# Changing an antibody Fv against a zinc-ribbon protein

Our target was a zinc-ribbon 15 domain-containing protein from Micrococcaceae: MLLLFGFKTVDKALPGRPGTCQHCHAHVHHALVERATKFTLFFIPVFTTSRKFRITCTNCGYVSSISGRQKRALEMRG

We started from this Fv, numbered sequentially along each chain: VH: EVQLQQSGAELVKPGASVKISCKASGYTFKTGNSNWVKQSRGKSLEWIGYIAPSNDFTNYNQRFKGKATLTVDKSSSTAYIQLNSLTSEDSAVYYCARRTINQYFAMDYWGQGTSVTVSS VL: DIVMTQTTSSLSASLGDRVTISCRASQDIDEILNWYQQKPDGTVKLLLYYTTNLASGVPSRFSGSGSGTDYSLTISNLEPEDIATYYCQQAYSSPFTFGGGTKLEIK

Structure prediction before any mutation:
Amino acid sequence: MLLLFGFKTVDKALPGRPGTCQHCHAHVHHALVERATKFTLFFIPVFTTSRKFRITCTNCGYVSSISGRQKRALEMRG
Amino acid sequence: EVQLQQSGAELVKPGASVKISCKASGYTFKTGNSNWVKQSRGKSLEWIGYIAPSNDFTNYNQRFKGKATLTVDKSSSTAYIQLNSLTSEDSAVYYCARRTINQYFAMDYWGQGTSVTVSS
Amino acid sequence: DIVMTQTTSSLSASLGDRVTISCRASQDIDEILNWYQQKPDGTVKLLLYYTTNLASGVPSRFSGSGSGTDYSLTISNLEPEDIATYYCQQAYSSPFTFGGGTKLEIK
């Protein structure tokens, strides 16, 4: 029996917040996106192997990454 | 429908300047930025820079500082690139393209291109 | 500047084939990698963004993968309209550099 395995990427938009962009200096909404990589068996997601968080300035597109701990801290403040 | 309509082909002499327009329609102009890309004959694409119309912020490829100046006219939803002190090396097709959050600031819509030919 | 390398400058394949176009970055670009199609008439369209996401209206026979420095575009079931040059672009760090392009021809 052949064991089929792979990886799948899932992007999830999360609530963002306003802030001053360190690149373009605009005070605008910043989009927050989670990218999760999942291990698959027979094309079925079994578990998440990694999570990345991106904050994107909606004016210029400047991207920064945050850790899961930092993302959790931001949520607890709001 | 999103459209980016560029001004027509330019034939110019060395040392002159040229200004290319890129009129945007089908979206709220200030929600994105306008990018410019150069393609010399038979060569790859080269990113020149962008201008964000919400606050006129510009970001240039260092290779084009002093050569290119990016501006916008928000009332007409039009972006411009001015190329100064033209030489034969500036002969190329110039594209405008927009970037918005919708495609993670990829260049999702492109103009048709404007050919600039610099000849003596 | 981040150098984007497409080692295959030209590629010939038959209708219905599956082809893979490679793109390598000179440093880790954190999957912030886009693919563009340029038709012979000069028309440029976005195919894929953020490595794996299909742009609007792009057929599902196009797919993207990769991480770190190594990325690829796969076209399954080649059709005549796929005759074009394919460019990768990193958007991780300004200047947002393109690969040298891979010209696809149908034999």
């Amino acid at each position: 029996m052949l064991l089929l395995f792979g990886f799948k990427t899932v992007d999830k938009a999360l609530p963002g917040r306003p802030g001053t962009c360190q690149h373009c200096h605009a005070h605008v909404h910043h989009a927050l996106v989670e990218r999760a990589t999942k291990f698959t068996l027979f094309f079925i997601p079994v578990f998440t192997t990694s999570r990345k968080f991106r904050i994107t300035c909606t004016n210029c597109g400047y991207v920064s990454s945050i850790s899961g701990r930092q993302k959790r801290a931001l949520e607890m403040r709001g | 429908e999103v459209q980016l309509q560029q001004s027509g082909a330019e034939l110019v002499k060395p040392g002159a300047s040229v200004k290319i327009s890129c009129k945007a329609s089908g979206y709220t102009f200030k929600t994105g930025n306008s990018n410019w890309v150069k393609q010399s004959r038979g060569k790859s694409l080269e990113w020149i820079g962008y201008i964000a119309p919400s606050n006129d912020f510009t970001n240039y490829n260092q290779r084009f500082k002093g050569k290119a100046t990016l501006t916008v006219d928000k009332s007409s939803s039009t972006a411009y690139i001015q190329l100064n002190s033209l030489t034969s090396e500036d002969s190329a097709v110039y594209y405008c393209a927009r970037r918005t959050i919708n495609q993670y600031f990829a260049m999702d819509y492109w103009g048709q291109g404007t050919s600039v030919t610099v000849s003596s | 500047d981040i150098v984007m390398t497409q080692t295959t400058s030209s590629l010939s394949a038959s209708l219905g084939d599956r082809v893979t176009i490679s793109c390598r970055a000179s440093q880790d670009i954190d999957e912030i990698l886009n693919w563009y199609q340029q038709k012979p008439d000069g028309t440029v369209k976005l195919l894929l963004y953020y490595t794996t996401n299909l742009a609007s209206g792009v057929p599902s026979r196009f797919s993207g993968s990769g991480s770190g420095t190594d990325y690829s575009l796969t076209i399954s079931n080649l059709e005549p309209e796929d005759i074009a040059t394919y460019y990768c672009q990193q958007a991780y760090s300004s200047p947002f550099t393109f690969g040298g392009g891979t010209k696809l021809e149908i034999k």

The structures and outcomes here were all predicted rather than measured, and real binding may differ.

## Light Y50K + T51R

We began in CDR-L2. Light Y50 lay against target D11, R35 and R54, hydrogen bonding to R54 and, through its backbone, to R35. Light T51 only grazed R35.

Once light Y50K + T51R was made, the predicted interaction was severely undermined, and the starting design remained our template. The variant could not be placed reliably on the target. Two new positive charges beside two target arginines probably caused repulsion, and losing the ring may have added to the cost.

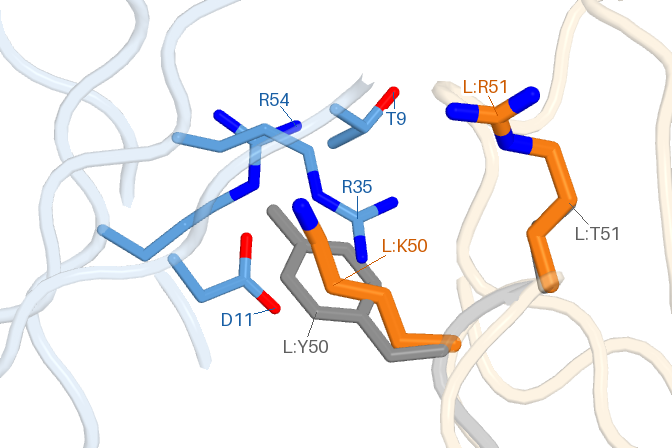
Light Y50K + T51R laid onto the earlier pose, with old side chains gray, new ones orange, and target T9, D11, R35 and R54 blue. The close-ups each come from a single predicted structure, whose polar contacts are dashed; the description keeps to bonds found in a majority of the models.

## Heavy P53F + Q103Y

Neither heavy P53 in CDR-H2 nor heavy Q103 in CDR-H3 had a consistent contact with the target.

In the P53F + Q103Y variant, modelled binding was stronger, so it became the template. Heavy Y103 found no partner, but the backbones of heavy F53 and S54 hydrogen bonded to target N59, and the heavy G32 backbone bonded to that of target T58. Replacing proline frees a backbone NH and may have let the loop settle, though we could not credit either change alone.

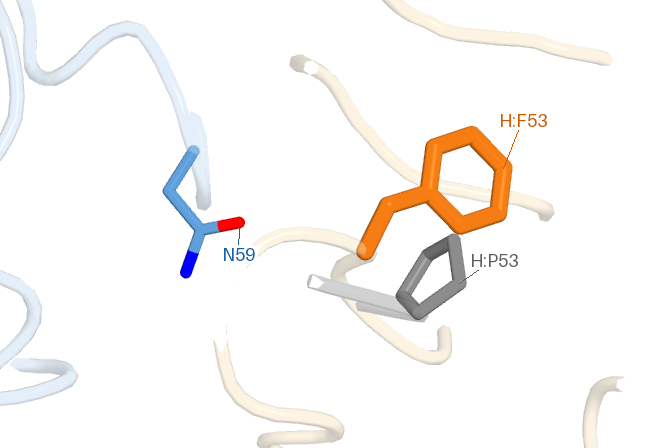
Heavy P53F beside target N59.

## Heavy F57T + light D30A

Heavy F57 in CDR-H2 covered target H23 and C24, while light D30 in CDR-L1 formed a salt bridge with target K52.

When we assessed heavy F57T + light D30A, the binder fell far below the template in the prediction. Threonine reached only target C24, and alanine had no lasting contact. Giving up both an aromatic surface and a charge pair probably explained the drop.

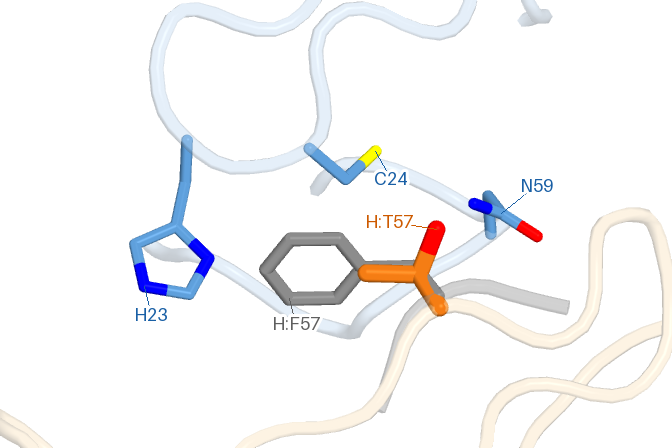
Heavy F57T with target H23, C24 and N59.

## Heavy R99L + heavy F105W + light I32V

In CDR-H3, heavy F105 rested on target T56, C57, T58, C60 and G61, and heavy R99 brushed the last two. Light I32 in CDR-L1 just reached target R54 and V63.

These three changes sharply weakened predicted affinity. No dependable bound arrangement emerged. Tryptophan may have been too bulky for the phenylalanine's site, but we had no contacts to check that against.

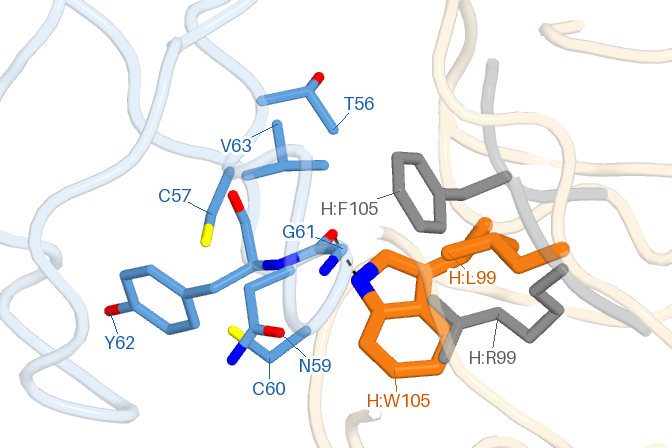
Heavy F105W + R99L near target T56, C57, C60 and G61.

## Heavy G32V + I101T

Heavy G32 in CDR-H1 shared a backbone hydrogen bond with target T58, and heavy I101 in CDR-H3 sat against target A31 and T56.

With G32V + I101T in place, the computed interaction was greatly weakened, and the binder's position became uncertain. Valine may have resisted a backbone shape that glycine allowed, while threonine offered less nonpolar surface than isoleucine.

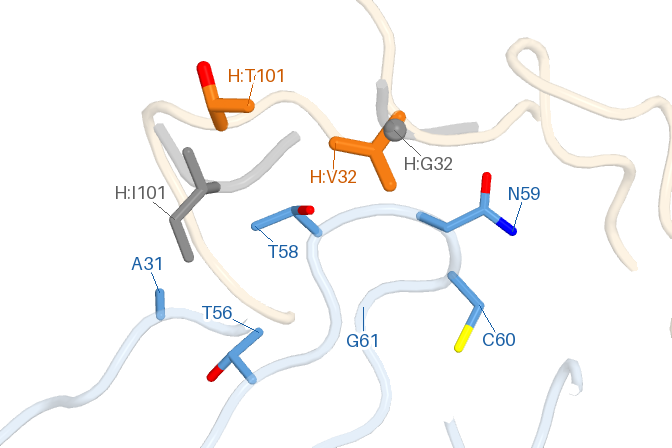
Heavy G32V + I101T near target A31, T56 and T58.

## Heavy N33W + F105L

Heavy N33 in CDR-H1 hydrogen bonded to the backbone of target N59 and C60. Heavy F105 lay along the same stretch, from target T56 to G61.

In the N33W + F105L variant, predicted binding was far weaker than in the template. Tryptophan touched target C60 and kept that bond, but lost the one to N59. Leucine packed only against target G61, and the backbone bonds from heavy G32 and F53 disappeared. The changes apparently disturbed the fit around this whole target loop.

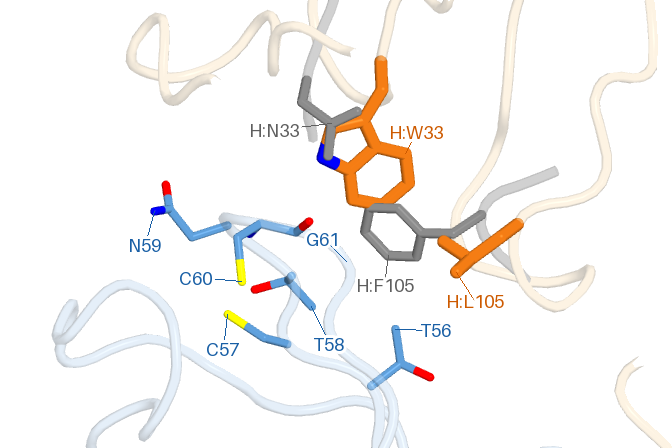
Heavy F105L + N33W along target T56 through G61.

## Heavy G32E + Y104V + F105D

Here, heavy G32 had held the backbone of target T58, heavy Y104 had leaned on target D11 and V33, and heavy F105 had covered the stretch around target C57.

We assessed G32E + Y104V + F105D, and the binder was predicted to underperform the template badly. Glutamate made no stable contact, valine only grazed target T56, and aspartate scarcely reached target G61. New contacts elsewhere apparently could not replace two rings and several hydrogen bonds.

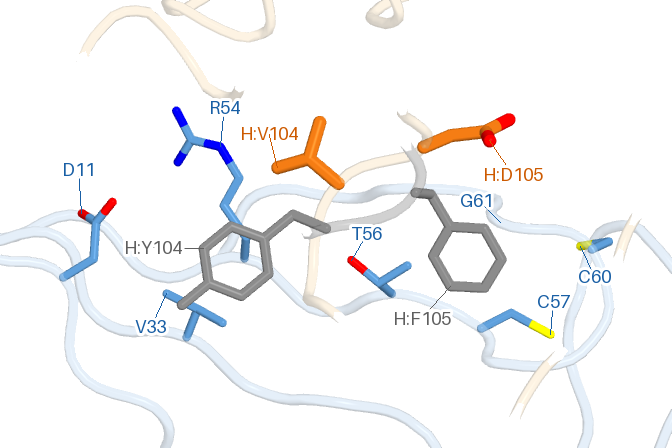
Heavy F105D + Y104V near target D11, V33, T56 and G61.

## Heavy Y50V + F105L

Heavy Y50 in CDR-H2 pressed on target C60, which heavy F105 also touched as part of its broad patch.

Y50V + F105L lowered the expected affinity. Neither new residue kept a steady contact, and heavy I101 came away from target A31 and T56, although heavy F57 now reached C60. Both variants carrying F105L had lost ground, suggesting that leucine covered this surface poorly, though it was never tried alone.

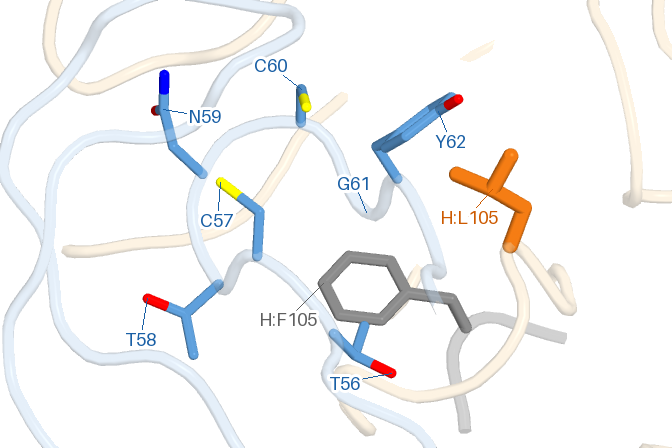
Heavy F105L beside target T56 through Y62.

## Light Y92L + F96Y

Over in CDR-L3, neither light Y92 nor light F96 touched the target consistently.

Once Y92L + F96Y was made, the predicted interaction was strengthened, and we carried both changes into the template. Light L92 brushed target V63, light Y96 made no regular contact, and heavy Y104 gained a backbone hydrogen bond to target R54. The direct contacts explained little; perhaps the changes helped position the neighbouring CDR-H3.

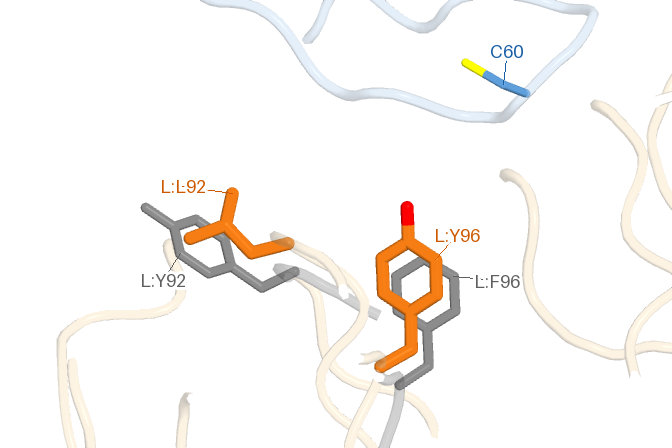
Light Y92L + F96Y with target C60.

## Heavy N55D + Y104D

Heavy N55 in CDR-H2 hydrogen bonded to target N59 and the backbone of C24. Heavy Y104 touched target D11 and V33, alongside its backbone bond to R54.

In the N55D + Y104D variant, modelled binding was weaker than in the template. Heavy D104 gained a salt bridge with target R54 but left D11 and V33. Heavy D55 kept target N59 and lost C24, plausibly because aspartate lacks asparagine's hydrogen bond donor. The new charge pair seemed insufficient to repay these losses.

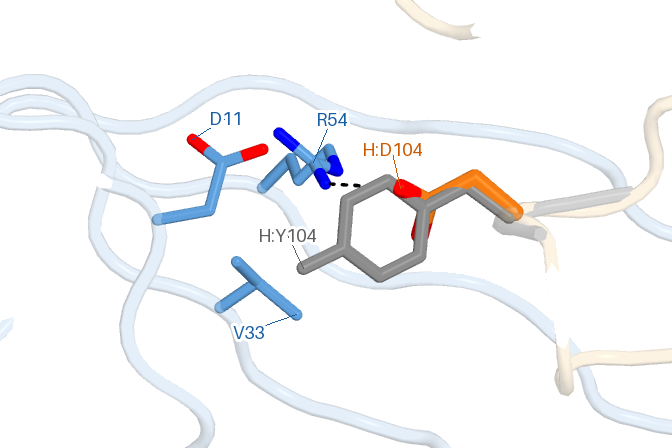
Heavy Y104D among target D11, V33 and R54.

## Heavy N33M + light Y50Q

Heavy N33 held the backbone of target N59 and C60, while light Y50 spread across target D11, R35 and R54.

On assessment, heavy N33M + light Y50Q was predicted to do far worse than the template. Methionine touched target C60 without either hydrogen bond. Glutamine bonded to target R54 and kept the backbone bond to R35, but the ring's packing was gone. Each site had probably lost the chemistry that suited it, polar at one and aromatic at the other.

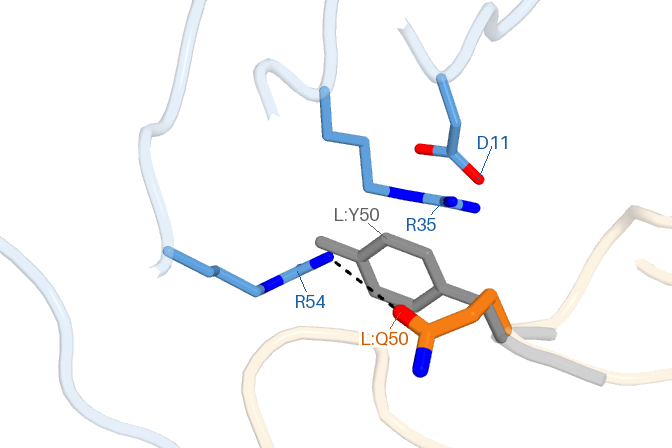
Light Y50Q among target D11, R35 and R54.

## Heavy R99Y + I101T

In this template, heavy R99 hydrogen bonded to the backbone of target C60, and heavy I101 touched target A31.

R99Y + I101T reduced the computed affinity. Tyrosine traded the hydrogen bond for packing against target G61, and threonine found no steady partner. Heavy Y104 and F105 also lost contacts, so the original pair may have helped seat the rest of CDR-H3.

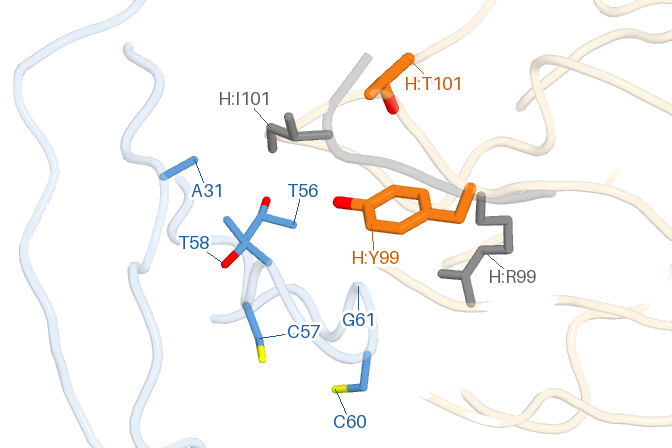
Heavy R99Y + I101T near target A31, T56, C60 and G61.

## Heavy S54P + F105Y

Heavy S54 nestled against target N59 and bonded to it through its backbone. Heavy F105 still covered target T56, C57, T58, C60 and G61.

Once S54P + F105Y was introduced, the modelled interaction suffered greatly. Proline still touched target N59 but lost the bond, as might follow from having no backbone NH. Tyrosine bonded to the backbone of target T58 but left C57 and C60. Its hydroxyl may have shifted the ring, though either change could have driven the loss.

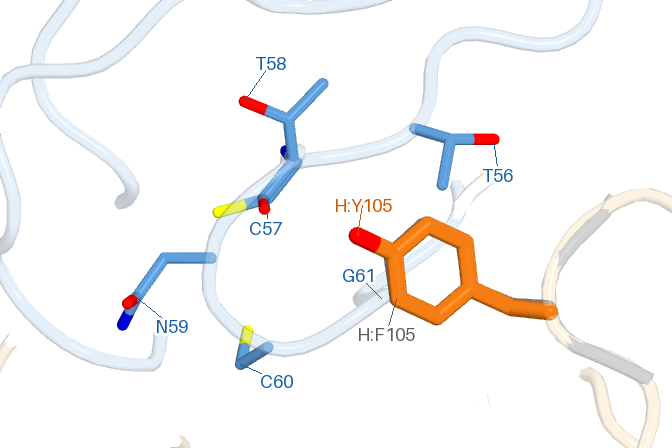
Heavy F105Y along target T56 through G61.

## Heavy G32S + N33L + A52G

These positions surrounded one target loop. Heavy G32 bonded to target T58, heavy N33 bonded to target N59 and C60, and heavy A52 rested against those same two.

In the G32S + N33L + A52G variant, binding was expected to be weaker than in the template. Of the three, only leucine stayed in contact, against target C60. Heavy F53 and S54 also lost their backbone bonds to target N59, suggesting that these contacts depended on one another.

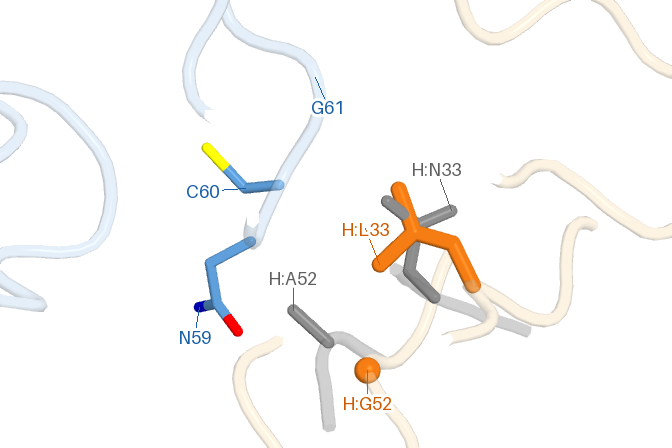
Heavy N33L + A52G beside target N59, C60 and G61.

## Light I29V + Y50W + T51D

Light I29 in CDR-L1 had no regular target contact. Light Y50 lay over target D11, R35 and R54, and light T51 skimmed R35.

We assessed I29V + Y50W + T51D, and the binder outperformed the template in the prediction and replaced it. Tryptophan covered target D11, V33 and R54, keeping the backbone bond to R35. Light V29 stayed out of contact, and light D51 only skimmed target R35. Light D30 gained a salt bridge with target R54, while light E31 lost one with target K52. A broader ring and negative charge near the arginines may both have helped, but we could not separate them.

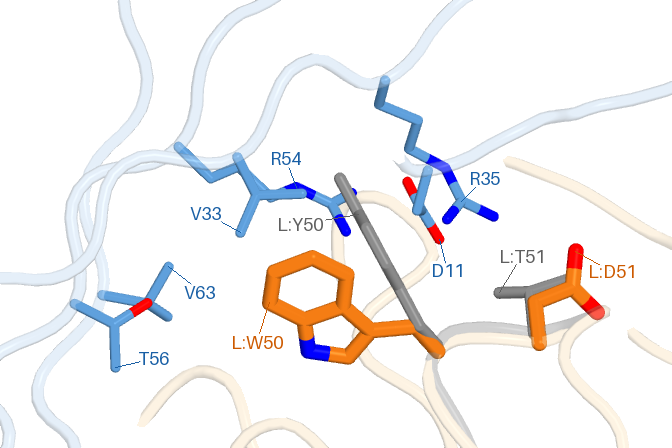
Light Y50W + T51D near target D11, V33, R35 and R54.

## Heavy A52S + light N53K

Heavy A52 sat against target N59, and light N53 in CDR-L2 hydrogen bonded to target D11.

Heavy A52S + light N53K weakened predicted affinity, so we kept the template. Lysine formed a salt bridge with target D11, but serine only grazed target N59 and C60, and heavy G32, N33 and F53 each lost a hydrogen bond to that loop. Those losses probably outweighed the gains.

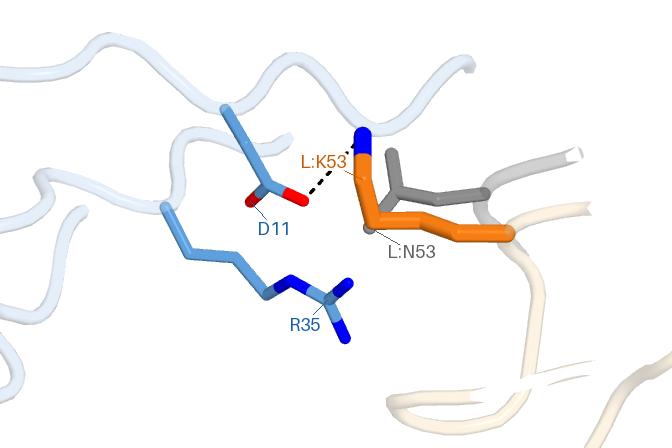
Light N53K with target D11 and R35.

## Heavy P53F + Q103Y with light I29V + Y50W + T51D + Y92L + F96Y

Our best design carried these changes, had a confidently modelled interface, and was predicted to bind far better than the start: VH: EVQLQQSGAELVKPGASVKISCKASGYTFKTGNSNWVKQSRGKSLEWIGYIAFSNDFTNYNQRFKGKATLTVDKSSSTAYIQLNSLTSEDSAVYYCARRTINYYFAMDYWGQGTSVTVSS VL: DIVMTQTTSSLSASLGDRVTISCRASQDVDEILNWYQQKPDGTVKLLLYWDTNLASGVPSRFSGSGSGTDYSLTISNLEPEDIATYYCQQALSSPYTFGGGTKLEIK

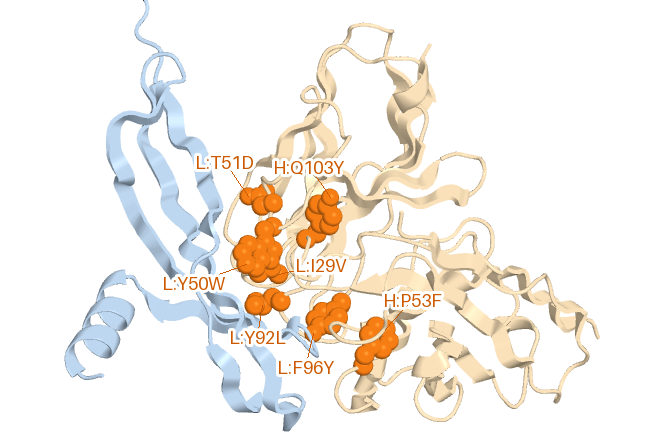
The whole final complex, with the target pale blue, the binder pale orange and side chains that differ from the start as orange spheres.

So what did this target want? Because the changes came in groups, our lessons for single positions remained inferences. Around target T58 to C60, the predictions favored hydrogen bonds from glycine at heavy 32, asparagines at heavy 33 and 55, and a proline-free backbone at heavy 53 and 54, with a small alanine at heavy 52. They favored nonpolar packing alongside, from heavy F105, Y50, F57 and I101.

Along the target's strands, the predictions favored aromatic rings at heavy 104 and light 50 over target D11 and V33. They also favored acidic residues at light 30 and 31, facing target R35, K52 and R54.

The things to avoid, by these predictions, were positive charge at light 50 and 51, smaller replacements for the contacting rings, and any of the tested substitutes for heavy F105. A new salt bridge was no guarantee of better predicted binding when hydrogen bonds around target N59 were lost with it.